# Designing a minibinder against a bacterial VapC toxin

How can a small helical protein grip a surface that mixes charged and greasy groups? This site on a VapC family toxin, from a bacterial type II toxin-antitoxin system, sets acidic loops beside hydrophobic side chains and exposed backbone. A binder must repay the cost of stripping water from the polar groups it covers. The structures here are computed rather than measured, so every effect on binding is a prediction.

Target sequence: MDKLLLCDTCVIIDYINGNSTLLSDLKERHFILFVNSVIEMELLQGAHDKEELKKIGQKLNTFRRLEISQDILYIATTLIRKYSLSHNMQLPDSVIAATASVYDVPLLTYNTRDFKYIPDVKILKPSQVD

Starting binder, 68 residues: MKTMEELAKEYYERALDPSLTFEELLALAREFVEEGKAILEAGGYSPEDVDIFRRAQGRLKAIELSFQ

A model of the two together, with the target as the first chain:
């Protein structure tokens, strides 16, 4: 049961589109899968019509939500100050990384390059949790 | 007397047990926070120990959210 994962947007897109069984398999293995509001908003923003918006919302109801606190936003701001110029860190990634750090939950993502340079965040690619 | 580092190591080793129920995982996380608080209060507030304790509190909250 010590299998808590914050799931990055890219991983959830594959789940929603039926392109991967990864998250379904992890749920069967008793992993607890989380999102935060930034991840949720990125997914919802990708909808092209009301039918897609409803489908995304229904899929998101199977995840637990981690709150974005002021402490998370402070840490995300600090990350941007430190890594925006050197690593082209984007606003969503800063909040996602800060969420993983504050809750001490590994981030599951295909985009390990975008996060690996960040201290205090454990990054897992799907092949590391199979 | 257990150090904060020893406490954290014990917690993470115990928490890796795949047979733990969510109730057992929650109890373990609560134990980690309670014992970590006692260590900080007895030994002062080193930056390393405060960081370990902060992470323990965050993990407990994540587990609590799993029940809701």
């Amino acid at each position: 049961m010590d299998k808590l994962l914050l799931c990055d947007t890219c991983v959830i897109i594959d789940y929603i589109n039926g392109n991967s069984t990864l998250l379904s398999d992890l749920k069967e293995r008793h992993f607890i899968l989380f999102v935060n509001s930034v991840i949720e908003m990125e997914l919802l923003q990708g909808a092209h019509d009301k039918e897609e918006l409803k489908k995304i919302g229904q899929k998101l109801n199977t995840f637990r939500r981690l709150e974005i606190s002021q402490d998370i936003l402070y840490i995300a701001t600090t990350l941007i100050r430190k890594y925006s110029l050197s690593h082209n860190m984007q606003l969503p990634d800063s909040v996602i990384a800060a969420t993983a750090s504050v809750y001490d939950v590994p981030l599951l993502t295909y985009n390990t390059r975008d996060f690996k340079y960040i201290p205090d965040v454990k990054i897992l690619k799907p092949s590391q949790v199979d | 007397m257990k150090t904060m580092e020893e406490l954290a190591k014990e917690y993470y080793e115990r928490a890796l047990d795949p047979s733990l129920t969510f109730e057992e995982l929650l109890a373990l996380a609560r134990e980690f926070v309670e014992e970590g608080k006692a260590i900080l209060e007895a030994g002062g507030y080193s930056p390393e120990d405060v960081d370990i304790f902060r992470r323990a509190q965050g993990r407990l909250k994540a587990i609590e959210l799993s029940f809701q």

Each candidate makes substitutions in the baseline, the best binder so far. Residues belong to the binder unless marked as the target's.

## The acidic loops

Alanine 15, in helix 1, has no steady contact with the target. What happens on changing alanine 15 to arginine?

Result: The candidate is predicted to bind more tightly and becomes the baseline. Arg15 forms a salt bridge with target Asp104, which loses its hydrogen bond to Tyr12 and salt bridge to Arg59. The long, positive side chain probably helps by reaching an acid that alanine cannot.

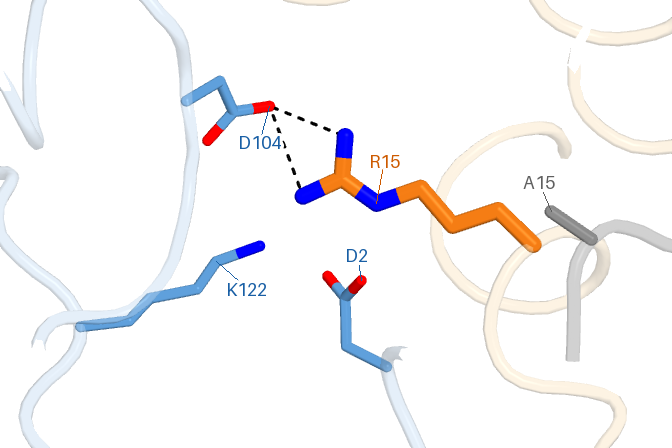
Alanine 15 to arginine near target Asp2, Asp104 and Lys122, with the old side chain gray, the new one orange and target residues blue. Dashes in these pictures mark polar contacts in a single prediction; the discussion ignores those that don't recur across predictions.

In helix 3, Arg55 rests against target Asp104. Does changing arginine 55 to lysine matter?

Result: Predicted binding is essentially unchanged, so Arg55 stays. Lysine hydrogen-bonds to the backbone of target Ser101 and lies against target Asp120, apparently an even trade.

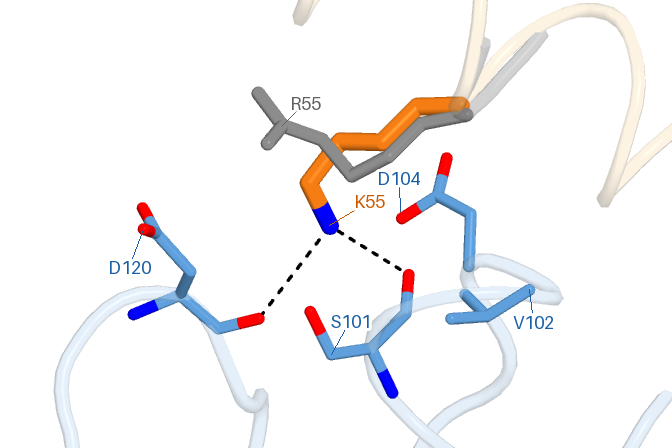
Arginine 55 to lysine near target Ser101, Asp104 and Asp120.

## The hydrophobic patch and its rim

Leu16 meets target Asp2 and shares a backbone hydrogen bond with target Met1, while Ile63 grazes target Leu4. What about leucine 16 to alanine with isoleucine 63 to methionine?

Result: The prediction is about level, and the baseline stands. Ala16 loses contact, Met63 only brushes the target, and Arg15's salt bridge disappears. A new bridge from Arg55 to target Asp120 may help compensate.

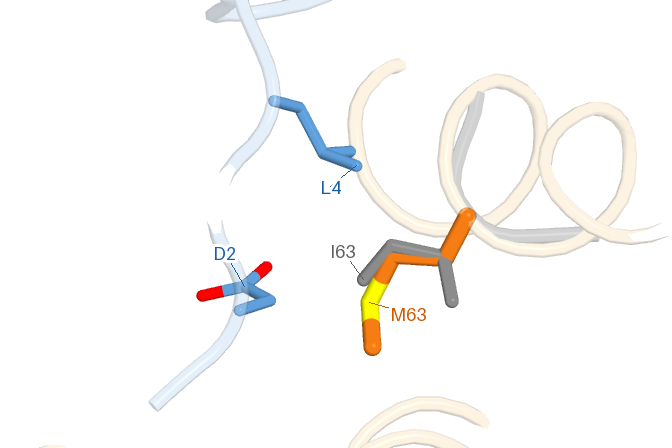
Isoleucine 63 to methionine near target Asp2 and Leu4.

Phe22, in helix 2, covers target Lys3, Leu4, His30 and Ile32; Ala62 sits against target Tyr103. How does phenylalanine 22 to methionine fare with alanine 62 to threonine?

Result: Predicted affinity is lower. Thr62 reaches target Leu4, Phe34 and Val105, but Met22 makes only glancing contact, and Arg59 loses its backbone hydrogen bond to target Tyr103. Either the missing ring or the added bulk at 62 could be responsible.

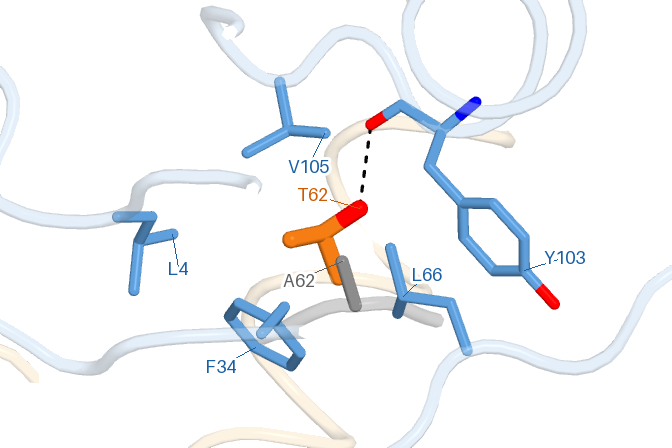
Alanine 62 to threonine near target Leu4, Phe34, Tyr103 and Val105.

Tyr12 and Ala38 have no steady contacts, and Leu65 skims target Phe34 and Arg64 through Leu66. What follows from tyrosine 12 to phenylalanine, alanine 38 to lysine and leucine 65 to glutamine?

Result: This candidate comes out behind in the prediction. Phe12 and Lys38 make no steady contact, Gln65 touches lightly, and Ser66 leaves target Ile32. The cost cannot be assigned to one substitution.

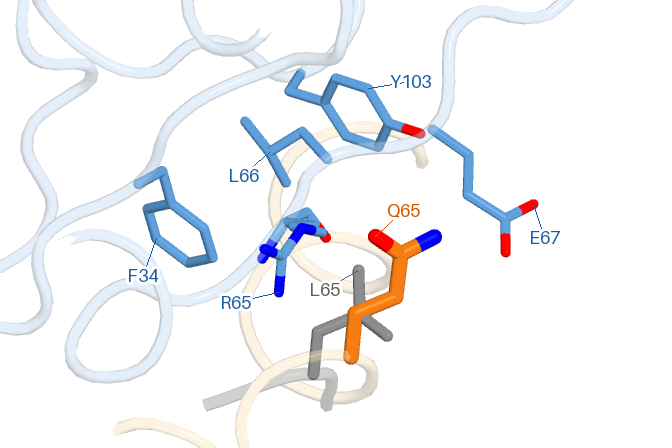
Leucine 65 to glutamine near target Phe34, Leu66, Glu67 and Tyr103.

## Along helix 3

Arg55 leans on target Asp104, Ala56 has no steady partner, and Leu65 skims the patch around target Leu66. What if arginine 55 to lysine, alanine 56 to glycine and leucine 65 to glutamine come together?

Result: Predicted binding is stronger, and all three enter the baseline. Lys55 hydrogen-bonds to both the side chain and backbone of target Ser101; Gly56 makes no steady contact and Gln65 only light ones. Lysine alone made no difference, so the gain seems to depend on the other substitutions or the combination.

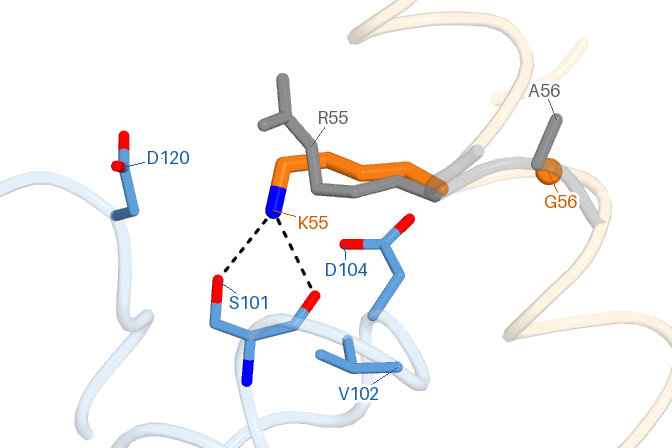
Arginine 55 to lysine and alanine 56 to glycine near target Ser101, Asp104 and Asp120.

Arg30 has no steady contact, and Gln65 brushes target Arg64 through Glu67 and Tyr103. How do arginine 30 to glutamate and glutamine 65 to methionine compare?

Result: The pair scores above the baseline in the prediction and is carried forward. Met65 settles against target Leu66 and Glu67, and Ser66 regains target Ile32. A flexible, nonpolar chain plausibly suits this spot, though Glu30 could contribute without touching the target.

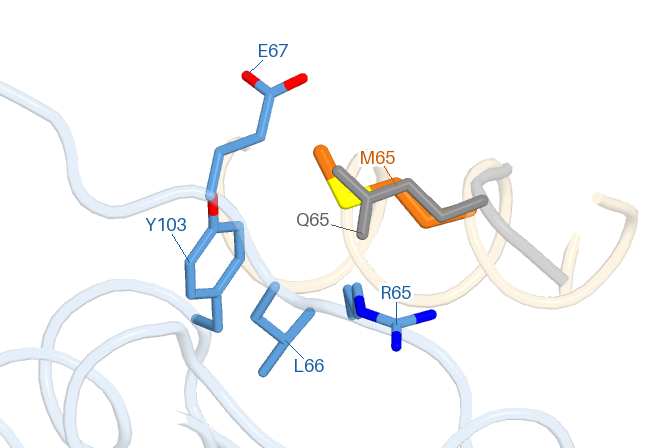
Glutamine 65 to methionine near target Leu66, Glu67 and Tyr103.

Leu16 lies against target Asp2. Arg59 forms a salt bridge with that aspartate, contacts target Leu4 and Asp104, and hydrogen-bonds to the target's backbone. What do leucine 16 to glutamine and arginine 59 to leucine do?

Result: The candidate is predicted to bind more weakly. Leu59 keeps only the backbone hydrogen bond to target Tyr103, while Gln16 bonds to the backbone of target Met1. Arg15 picks up target Asp2 and Tyr12 picks up target Asp104, but these seem not to replace Arg59's network.

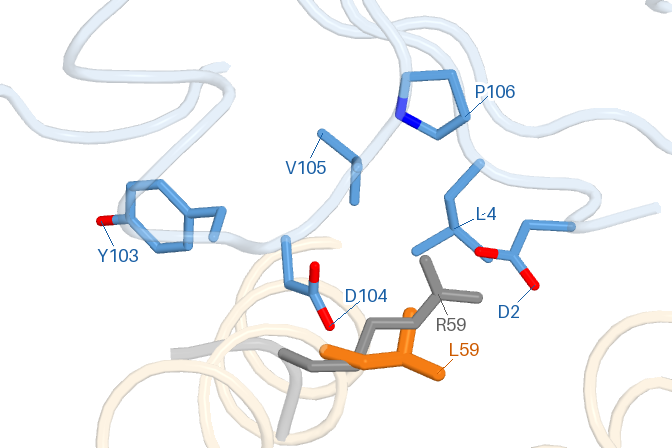
Arginine 59 to leucine near target Asp2, Leu4, Tyr103 and Asp104.

Glu23 has no steady partner, while Met65 rests on target Leu66 and Glu67. What comes of glutamate 23 to alanine with methionine 65 to glutamine?

Result: Predicted affinity is much lower. Gln65 returns to glancing contact, consistent with methionine fitting better, although Ala23 may share the cost.

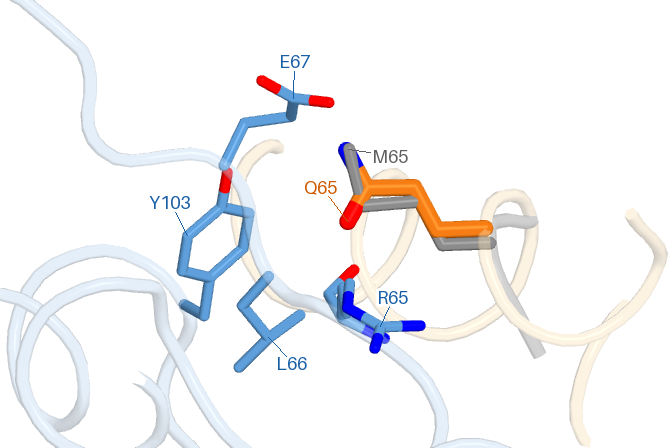
Methionine 65 to glutamine near target Leu66, Glu67 and Tyr103.

Lys55 bonds to the backbone of target Ser101, and the terminal Gln68 makes a backbone hydrogen bond with target Arg64. What about lysine 55 to threonine with glutamine 68 to lysine?

Result: The candidate falls far behind in the prediction. Thr55 still meets target Asp104, but both hydrogen bonds vanish. Threonine is probably too short, and Lys68 may be unwelcome beside a positive arginine.

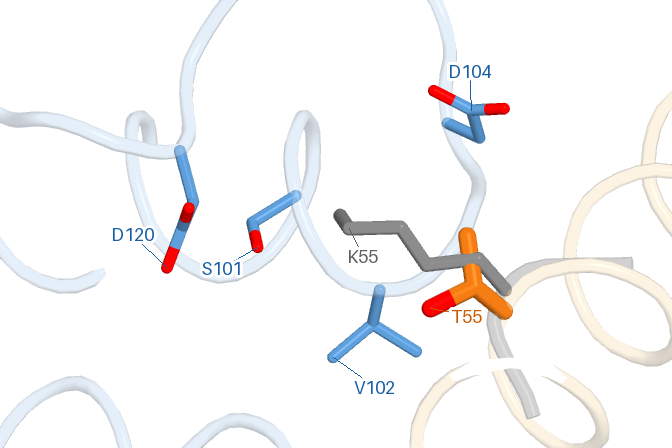
Lysine 55 to threonine near target Ser101, Asp104 and Asp120.

## The contacts of helices 1 and 2

Tyr12 now grazes target Asp104, and Phe22 rests on target Ile32. What happens with tyrosine 12 to phenylalanine and phenylalanine 22 to tyrosine?

Result: Predicted binding is weaker. Tyr22 keeps its contact and adds a hydrogen bond to the backbone of target His30, but Arg59 loses its packing against target Asp104. An extra hydrogen bond does not guarantee a net gain.

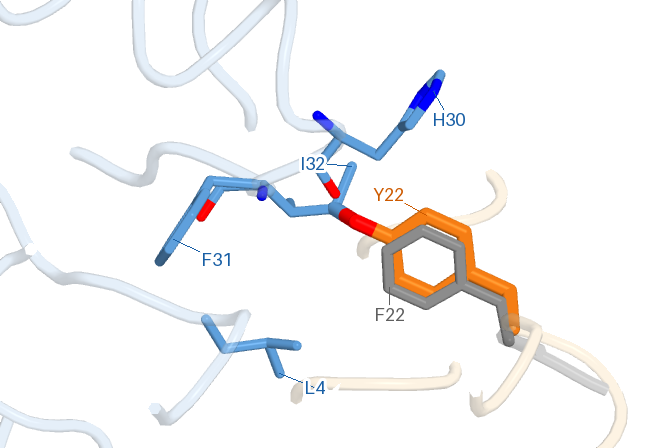
Phenylalanine 22 to tyrosine near target Leu4, His30 and Ile32.

Arg15 pairs with target Asp104, and Phe22 covers target Ile32. How does arginine 15 to lysine fare with phenylalanine 22 to isoleucine?

Result: In the prediction it scores below the baseline. Lys15 switches to target Asp2 and sits near the like charge of target Lys122, while Ile22 makes only faint contact. Repulsion and poorer packing may both contribute.

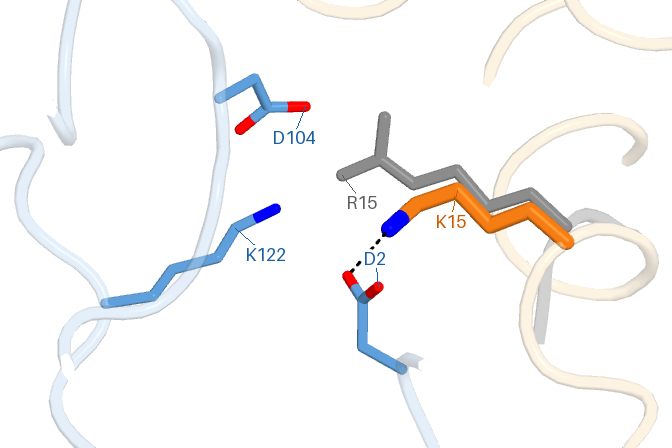
Arginine 15 to lysine near target Asp2, Asp104 and Lys122.

## Around target Ser101 to Asp104

Lys55 contacts target Ser101 and Asp104, and Gly58 lightly touches target Val102 and Tyr103. What about lysine 55 to asparagine with glycine 58 to valine?

Result: Predicted binding is far weaker, and no reliable bound arrangement emerges. With no contacts to interpret, crowding by valine and asparagine's shorter reach are only guesses.

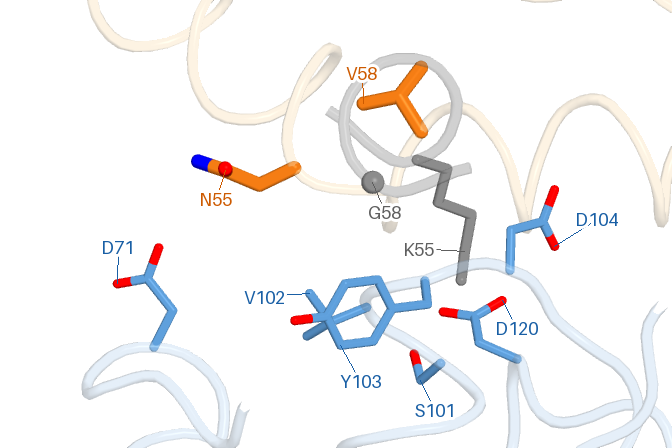
Lysine 55 to asparagine and glycine 58 to valine, overlaid on the baseline's pose near target Ser101 through Asp104.

From those same contacts, what do lysine 55 to arginine and glycine 58 to glutamate give?

Result: Predicted affinity is again much lower, and the binder's placement is uncertain. Arg55 was tolerated earlier, so suspicion falls on position 58, which may have little room for a side chain.

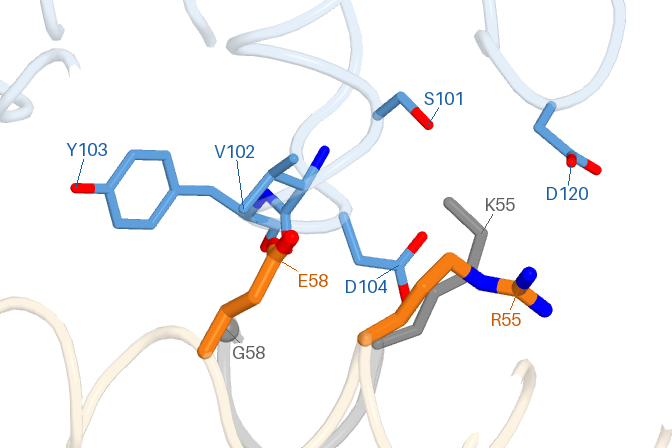
Lysine 55 to arginine and glycine 58 to glutamate, overlaid on the baseline's pose near target Ser101 through Asp104.

Tyr12 only grazes target Asp104. What does tyrosine 12 to phenylalanine do alone?

Result: The candidate is predicted to bind more weakly. Phe12 grazes the same residue, so the contacts offer no explanation. The hydroxyl appears to matter, and its loss may have hurt the earlier combinations too.

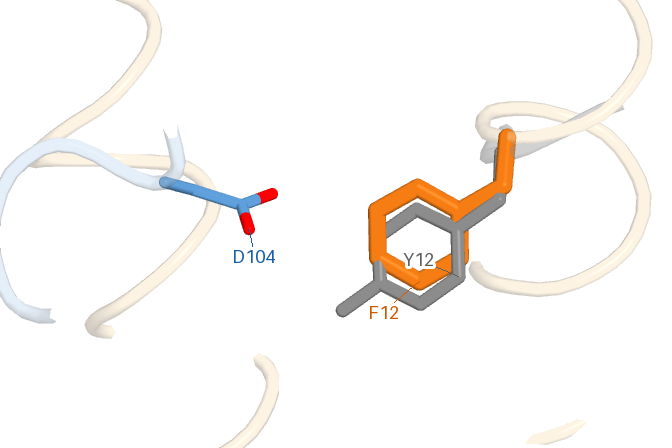
Tyrosine 12 to phenylalanine near target Asp104.

Tyr12 borders target Asp104, Met65 covers target Leu66 and Glu67, and Phe67 has no steady contact. What follows from tyrosine 12 to phenylalanine, methionine 65 to glutamine and phenylalanine 67 to tyrosine?

Result: The combination comes out behind in the prediction. Gln65 trades methionine's packing for a backbone hydrogen bond with target Arg64, and Tyr67 finds no partner. Phe12 is costly alone, so the others' effects remain unclear.

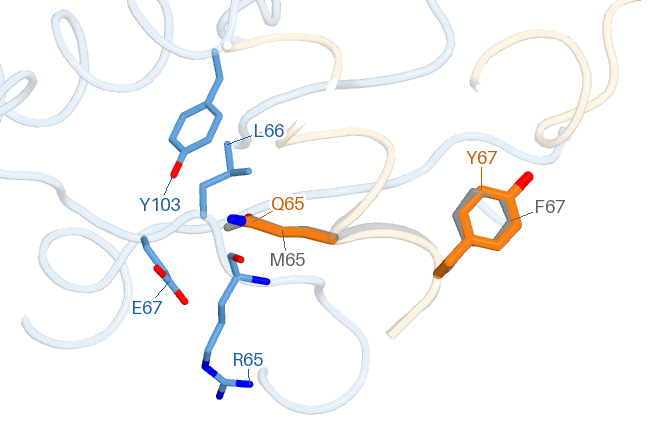
Methionine 65 to glutamine and phenylalanine 67 to tyrosine, with target Arg65, Leu66, Glu67 and Tyr103.

## What this target asks of a binder

The best design carries Arg15, Glu30, Lys55, Gly56 and Met65. It has a confidently modelled interface and is predicted to bind far more tightly than the starting binder.

Final binder: MKTMEELAKEYYERRLDPSLTFEELLALAEEFVEEGKAILEAGGYSPEDVDIFRKGQGRLKAIEMSFQ

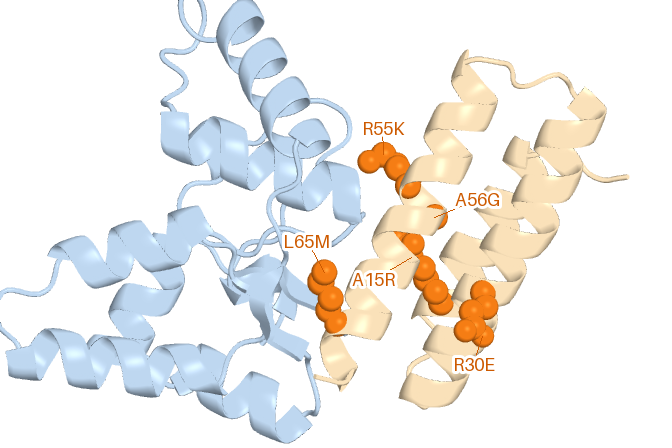
The final complex, with the target pale blue, the binder pale orange and side chains that differ from the start as orange spheres.

The predictions favor long, positive side chains at the acidic loops: Arg15 for target Asp104, Arg59 for target Asp2 and the nearby backbone, and lysine or arginine at 55 near target Ser101. They favor nonpolar packing alongside, with Phe22 on target Ile32 and Met65 on target Leu66. Lys61 and the small Ala62 rest against target Tyr103, and Tyr12 does better with its hydroxyl.

Avoid phenylalanine at 12. The predictions also argue against enlarging Gly58, shortening residue 55, and replacing Arg59, Phe22 or Met65, though those cautions rest on candidates with several substitutions at once.